# Nanobody variants against the anti-adapter protein IraM

Target, IraM from Enterobacteriaceae: MEWSVENNLVCPTTGTAFALTSGAENLKFILWYKGDYFLRTGSVISPEDSGVLANGKKRNIKILHVFPYSNALWASFHNRIDCPGNGVVTINHCARQQQCVFTLCPYGARTVTG

Starting nanobody (VHH), numbered sequentially rather than by an antibody scheme: EVQLVESGGGVVQPGGSLRLSCAASGFTVSTWEMYWYRQAAGIERELIASINRDGIIFYVDSVKGRFTISRDNSENTMYLQMNSLRAEDTGLYYCAALRSPSNASPSGNGFYWGQGTLVTVSS

Here is the predicted structure of the unmutated complex.
Amino acid sequence: MEWSVENNLVCPTTGTAFALTSGAENLKFILWYKGDYFLRTGSVISPEDSGVLANGKKRNIKILHVFPYSNALWASFHNRIDCPGNGVVTINHCARQQQCVFTLCPYGARTVTG
Amino acid sequence: EVQLVESGGGVVQPGGSLRLSCAASGFTVSTWEMYWYRQAAGIERELIASINRDGIIFYVDSVKGRFTISRDNSENTMYLQMNSLRAEDTGLYYCAALRSPSNASPSGNGFYWGQGTLVTVSS
Repeated sequence: MEWSVENNLVCPTTGTAFALTSGAENLKFILWYKGDYFLRTGSVISPEDSGVLANGKKRNIKILHVFPYSNALWASFHNRIDCPGNGVVTINHCARQQQCVFTLCPYGARTVTG
Repeated sequence: EVQLVESGGGVVQPGGSLRLSCAASGFTVSTWEMYWYRQAAGIERELIASINRDGIIFYVDSVKGRFTISRDNSENTMYLQMNSLRAEDTGLYYCAALRSPSNASPSGNGFYWGQGTLVTVSS
């Protein structure tokens, strides 16, 4: 029972994230989650009662909610969440670090010059 | 057998209040993921509020501050208290339930839905 991650939106003000996932017959769900591991496009996941397997390895992820996918719901999350790393291939620095609750950027960005 | 039965819909004036109920059978409401959806004519069903097994609640922006989700184990019922109702709140309100995140089946099964209760906000 495996799901493919199609997209992920990190929420810098709450420390949570939303993963758009798809399974058999392209059925989709949105996972609202928190933890110290952030899902990336192409990850294969299996939600478990006691956690989440990502690429076959148990990760420190707590699923807060599961939402049936709708285009409008996903768009509303995307519009409400303002993290420079969402929707980009690579981000090397982040000007919003002072407004972000993550001490280590989920996307690996660092401050300017450093 | 898992069943969800909504009630409490009706006609109300703008600014008014209604409390919707979702009576559950076949499971205990506090042990499952529970949801409220609504559907206006010609629009796809939209999430408005949810509560997970740990009591974590989500509201969409259009209802935050006006609607309150809750549950009562002694009556095995989830509620939606709707205050300051507006014309755009008119629609068919559904409750839904999911046993756990692992039951969100890739084939589309795992969610249970009620039949809906109609809310009409008009003068």

All structures and outcomes here were computational predictions, not laboratory measurements.

## Variant 1: D54Q

D54, in the binder's CDR2, formed a salt bridge with target K62. With glutamine there, the variant ranked lower than the starting design, which remained the baseline. It could not be placed confidently on the target, possibly because a neutral amide lacks the charge that attracted the lysine.

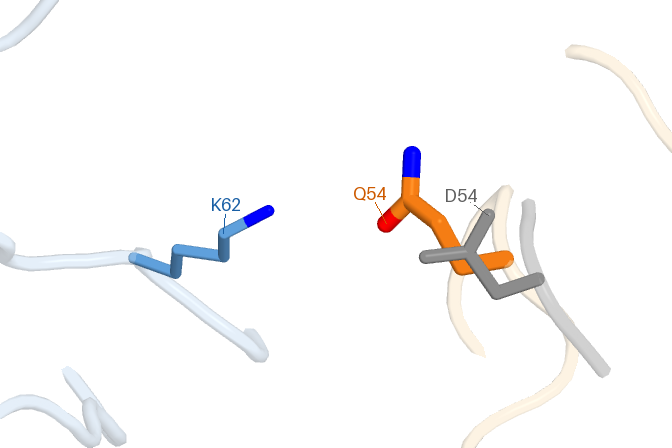
D54Q beside target K62, with the old side chain in gray, the new one in orange and the target in blue. In every panel, a dashed line is a polar contact in that particular model; the discussion ignores those that don't recur across predictions.

## Variant 2: D54I

Isoleucine replaced the same aspartate opposite target K62. This mutation was predicted to diminish binding sharply, and no reliable binding mode emerged. A hydrophobic side chain offers lysine neither charge nor a hydrogen bond, which may be why it fared worse than glutamine.

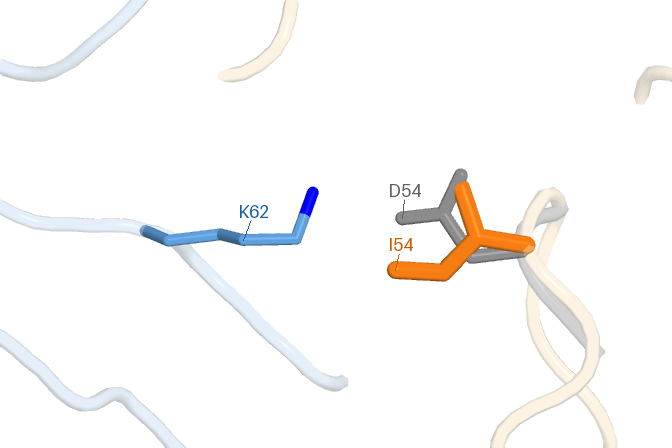
D54I and target K62, with the variant laid onto the baseline pose.

## Variant 3: N52Q

In CDR2, N52 hydrogen-bonded to the backbone of target L64 and lay against target H65. Lengthening it to glutamine gave a poorer predicted binder. Its placement was uncertain, but the extra methylene may have pushed the amide beyond its partner on the target strand.

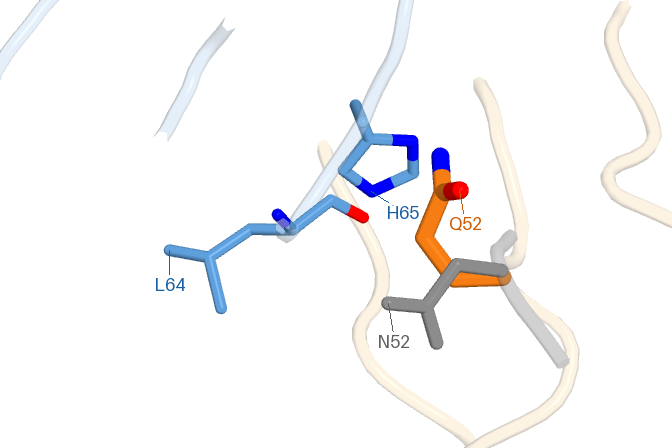
N52Q overlaid on the baseline pose, with target L64 and H65.

## Variant 4: S50L

S50 of CDR2 hydrogen-bonded to target H65. Leucine in its place was predicted to be strongly deleterious. The complex had no dependable geometry, plausibly because the mutation removed the hydroxyl and added bulk beside the histidine.

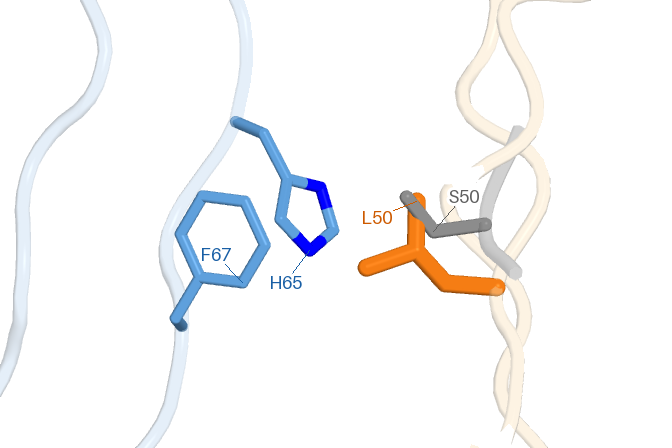
S50L with target H65 and F67.

## Variant 5: Y35I

Y35 in CDR1 rested against target V66 and hydrogen-bonded to its backbone. The isoleucine variant ranked far lower and found no convincing position on the target. A shorter, nonpolar side chain cannot supply that hydrogen bond, a likely cause of the drop.

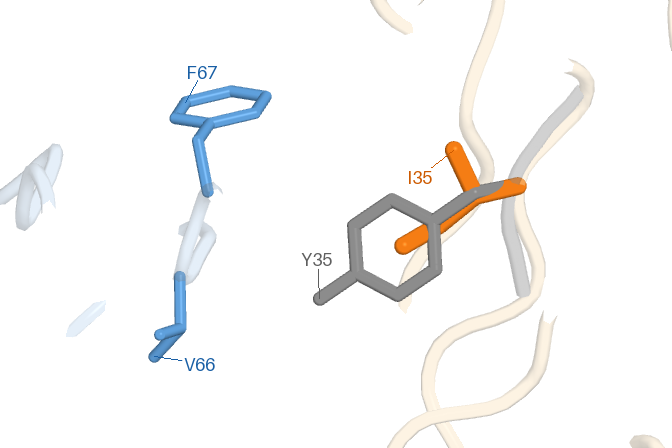
Y35I superposed on the baseline pose, with target V66 and F67.

## Variant 6: D54P and P106Y

Binder D54 paired with target K62, while P106 in CDR3 touched target M1, W3, G23 and A24. Together, D54P and P106Y were predicted to destabilize the complex severely, and its arrangement was left unclear. Losing the salt bridge could account for this, as with the other D54 mutations, but the effect of the larger residue at 106 could not be separated.

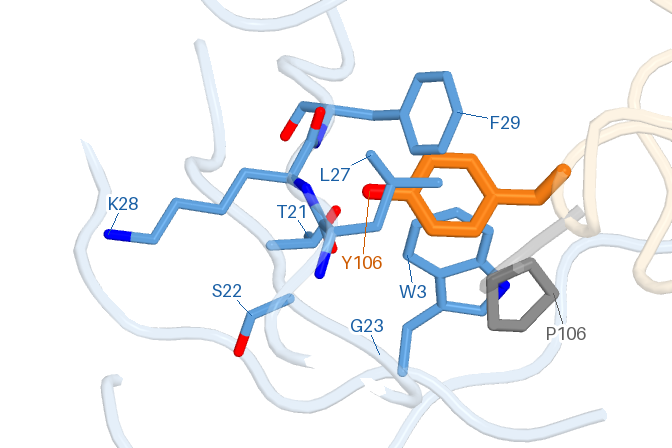
P106Y laid onto the baseline pose, among target residues including W3, G23, L27 and F29.

## Variant 7: N52F and I56V

In CDR2, N52 contacted target L64 and H65, and I56 made a backbone hydrogen bond to H65. Changing them to phenylalanine and valine was predicted to be neutral, and the baseline was kept. The binder took a different pose, with F52 against target F29, V66, F67 and P68, and V56 against target L27 and F29. New hydrophobic contacts may have offset the lost polar ones.

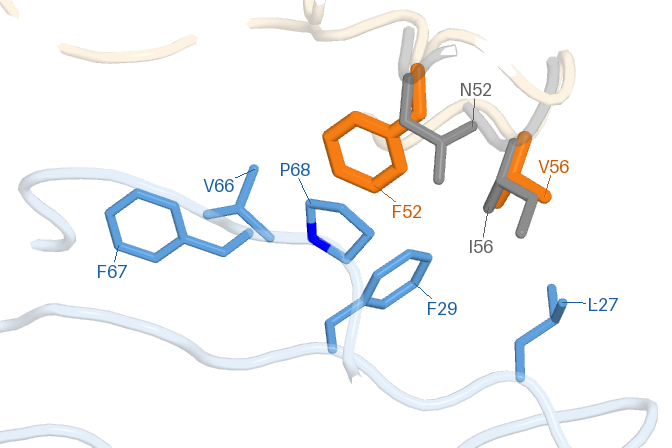
N52F and I56V with target L27, F29, V66, F67 and P68, the old binder laid onto the new pose.

## Variant 8: S50D

Binder S50, the hydrogen-bond partner of target H65, became aspartate. The result was a much poorer predicted binder with no well-defined pose. A larger, charged group was perhaps costly to bury where the small hydroxyl had fitted.

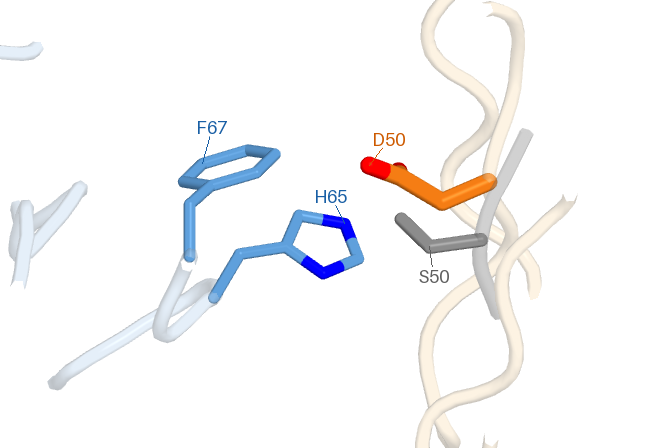
S50D beside target H65 and F67.

## Variant 9: I51S

I51 in CDR2 only grazed target H65. Serine left the ranking essentially unchanged and was not kept. It too stayed marginal to the interface, which probably explained the tolerance. Around target H65, binder E33 and Y35 gained contacts while I56 lost its backbone hydrogen bond.

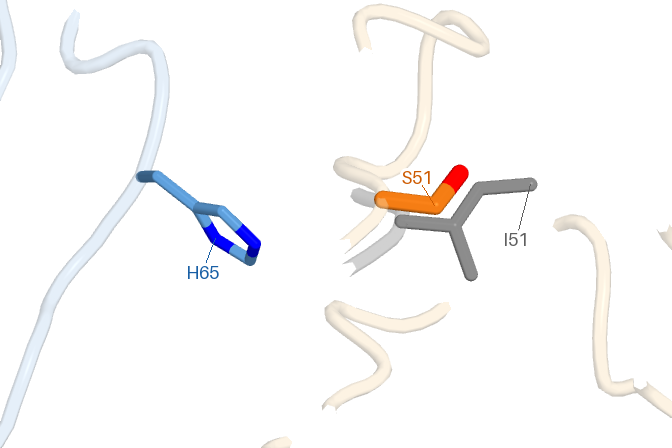
I51S near target H65.

## Variant 10: P101L

P101 in CDR3 sat against target I63 and V66. Leucine was predicted to boost binding, and this variant became the baseline. L101 reached target W3, F29, L31 and P47, a hydrophobic patch that it probably filled better than proline. Elsewhere, binder E33 gained a hydrogen bond to the backbone of target V66, and the packing of binder Y35 moved from target V66 to P68.

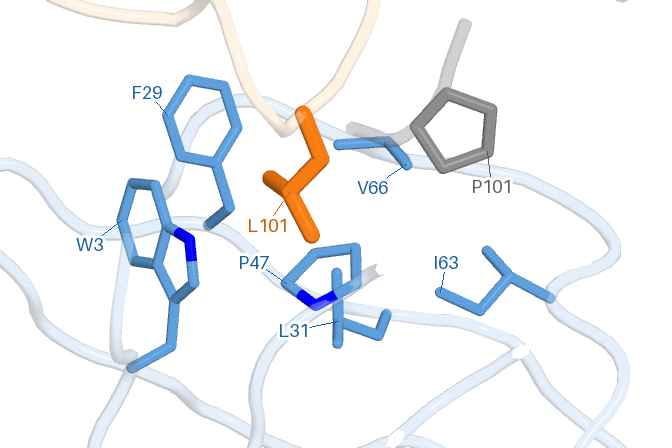
P101L among target W3, F29, L31, P47, I63 and V66.

## Variant 11: S50L

On the baseline carrying L101, leucine again replaced S50, which still hydrogen-bonded to target H65. The variant ranked lower. This time L50 was modelled against target H65 and F67, but that nonpolar contact apparently did not repay the lost hydrogen bond and added bulk.

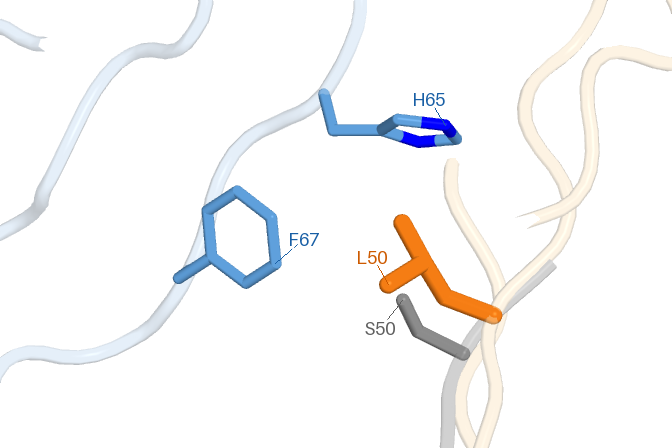
S50L in the L101 background, with target H65 and F67.

## Variant 12: I56Y and F58Y

Two CDR2 residues became tyrosine: I56, whose backbone bonded to target H65, and F58, which lay against target F67, L73 and F77. The pair was predicted to be deleterious, and the binder's orientation became uncertain. Either crowding at 56 or a hydroxyl in the hydrophobic surroundings of 58 could have been responsible.

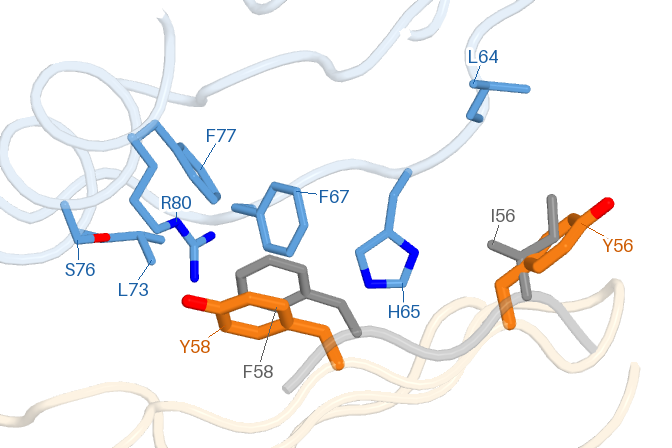
I56Y and F58Y with target residues including L64, H65, F67, L73 and F77.

## Variant 13: E33Y and F111L

E33 in CDR1 touched target V66 and hydrogen-bonded to its backbone, while F111 in CDR3 contacted target P68. Combined, E33Y and F111L were predicted to stabilize the complex, and both joined the baseline.

Y33 gave up the hydrogen bond but covered target H65 and V66, and L111 met target F29 as well as P68. Binder I56 and L101 gained contact with target L64 and V66, respectively, while binder A104 and P106 lost some contacts. Better nonpolar packing over the target strands was a plausible reason, though neither mutation was tested alone.

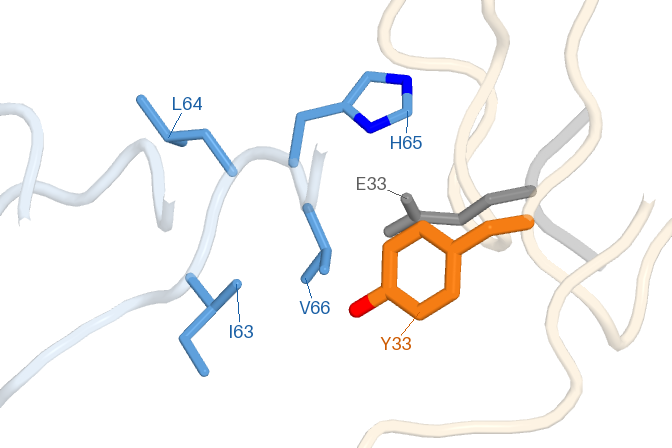
E33Y beside target I63, L64, H65 and V66.

## Variant 14: Y35L and L101F

Binder Y35 bonded to the backbone of target V66 and touched P68, and binder L101 nestled among target W3, F29, L31, P47 and V66. With leucine at 35 and phenylalanine at 101, the variant ranked far below the baseline.

The pose shifted, and L35 made no consistent contact. F101 kept the leucine's partners and added target I45, but binder N52 lost a backbone hydrogen bond to target H65. Losing the tyrosine was a likely contributor, given the earlier Y35I result, although the larger ring at 101 may also have displaced the binder.

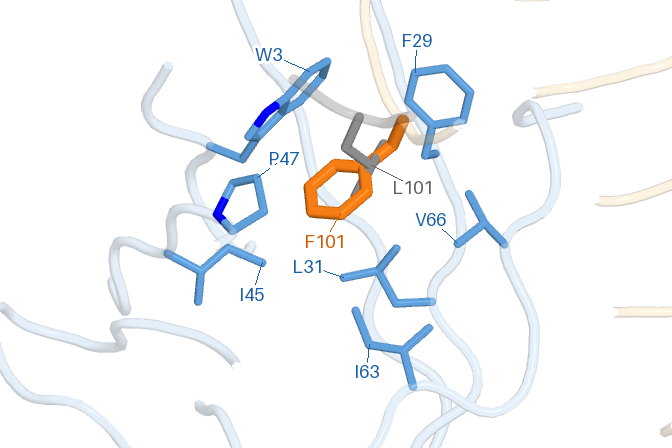
L101F among target W3, F29, L31, I45, P47, I63 and V66.

## Variant 15: Y35I

Y35 alone was changed to isoleucine on the current baseline, where it engaged the target's V66 backbone and P68. The mutation was predicted to diminish binding. I35 still touched target P68 but made no hydrogen bond, suggesting that the tyrosine's reach and hydroxyl mattered beyond simple packing.

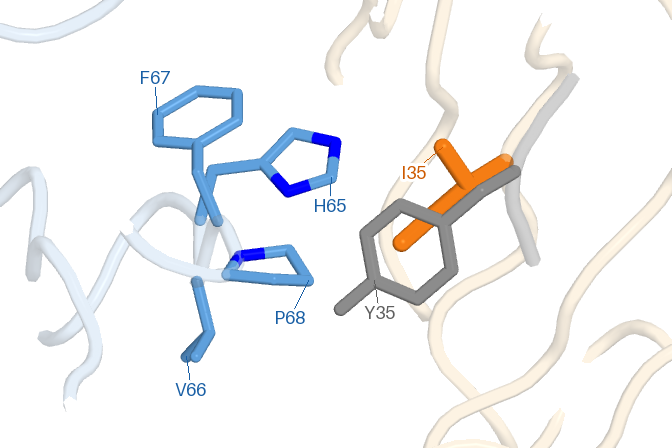
Y35I with target H65, V66, F67 and P68.

## Variant 16: L101V

Binder L101, in contact with target W3, F29, L31, P47 and V66, was shortened to valine. The predicted effect was neutral, so leucine stayed. V101 kept target W3, P47 and V66 but lost F29 and L31, while binder A104 picked up F29. Partial filling of this patch seemed sufficient, perhaps with help from that neighbor.

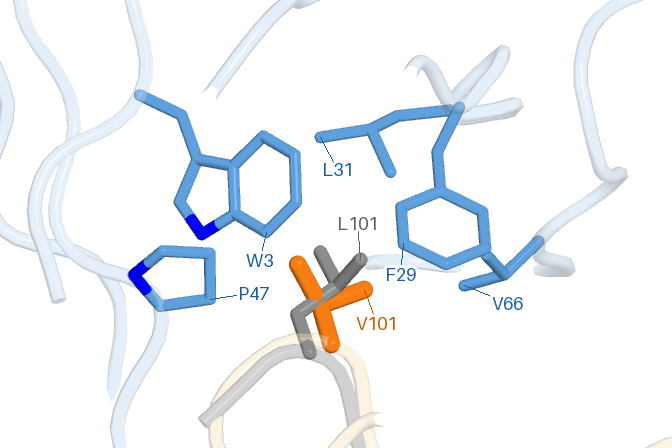
L101V with target W3, F29, L31, P47 and V66.

## Variant 17: Y33F and S50D

Binder Y33 lay over target H65 and V66, and S50 hydrogen-bonded to that histidine. Y33F with S50D made a poorer predicted binder. F33 kept the same partners, and D50 still bonded to target H65 while also touching F67. However, binder N52 lost its backbone bond to H65, and binder I56 parted from target L64. Aspartate was the likelier cause, having ranked lower by itself earlier, but a role for Y33F was not excluded.

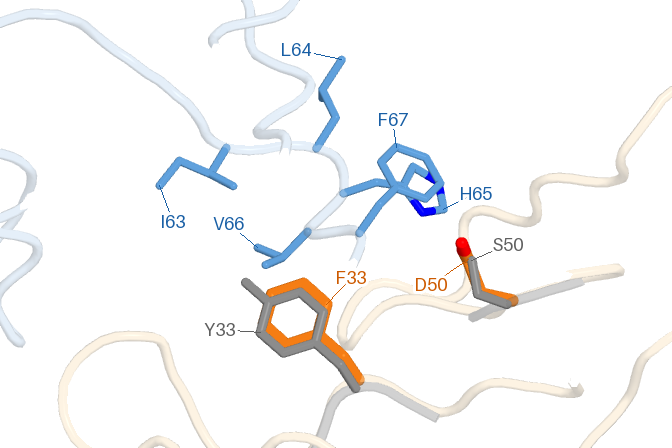
Y33F and S50D along target residues I63 to F67.

## Variant 18: N109F

N109 in CDR3 made only glancing contact with target L27, F29, P68 and Y69. The phenylalanine variant ranked about level with the baseline and was not adopted. F109 merely brushed target L27 and F29, so the ring was probably too peripheral to bury much surface.

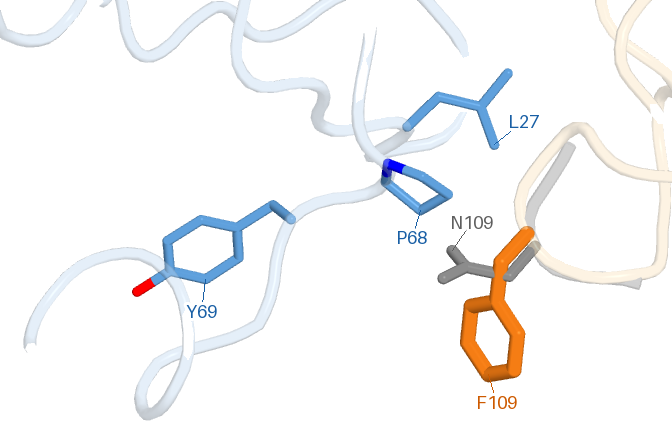
N109F near target L27, P68 and Y69.

## Variant 19: N52S

Binder N52 hydrogen-bonded to the backbone of target L64, and it met target H65 through both packing and a backbone hydrogen bond. Serine was predicted to be beneficial and was carried forward. S52 preserved all these interactions, and binder A104 gained contact with target W3. The local contacts did not explain the gain, though a smaller polar residue may have fitted the strand more easily, consistent with the lower rank of glutamine.

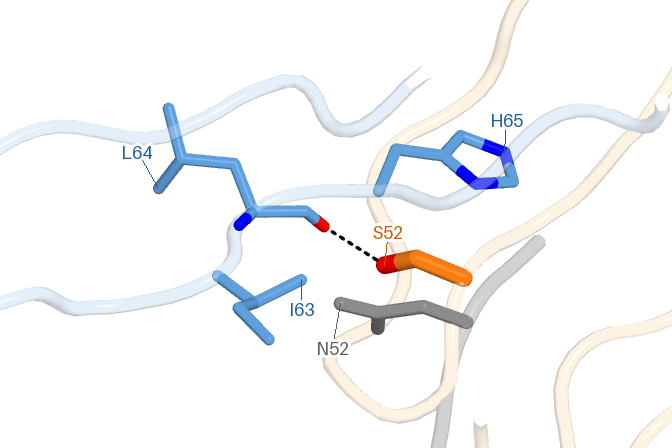
N52S beside target I63, L64 and H65.

## The design with E33Y, N52S, P101L and F111L

Variant 19 was the best overall. It ranked far higher than the start, and its interface was predicted with confidence.

Final sequence: EVQLVESGGGVVQPGGSLRLSCAASGFTVSTWYMYWYRQAAGIERELIASISRDGIIFYVDSVKGRFTISRDNSENTMYLQMNSLRAEDTGLYYCAALRSLSNASPSGNGLYWGQGTLVTVSS

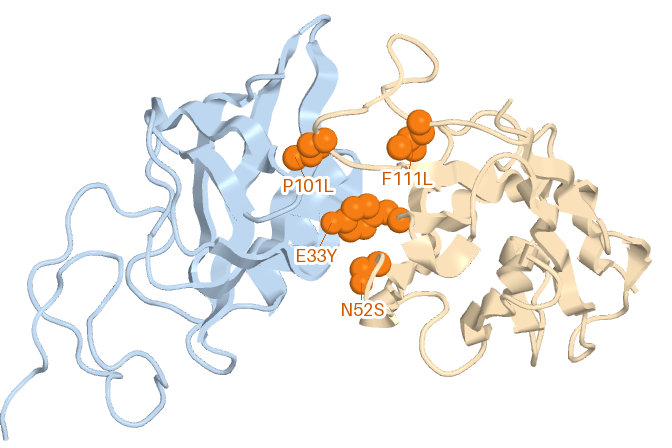
The whole final complex, with IraM in pale blue, the nanobody in pale orange and the side chains that differ from the start as orange spheres.

## What the predictions favored against IraM

The predictions favored a close polar fit along the target strand from K62 to P68. On the binder, this meant aspartate at 54 for target K62, small hydroxyl side chains at 50 and 52 for target H65 and the L64 backbone, and tyrosine at 35 to reach the backbone of target V66.

Around those bonds, they favored hydrophobic contact. Leucine at binder position 101 suited the target patch around W3, F29, L31 and P47, and valine did about as well. Binder Y33, over target H65 and V66, and binder L111, against target F29 and P68, were favored as a pair. Binder F58 met target F67, L73 and F77, and framework D61 formed a salt bridge with R80 on the target helix, although neither position was tested individually.

The changes to avoid were removing the charge at 54, placing leucine or aspartate at 50, lengthening 52 to glutamine, making 35 aliphatic, and introducing tyrosines at 56 and 58 together. The mutations tried at the peripheral positions 51 and 109 made little predicted difference.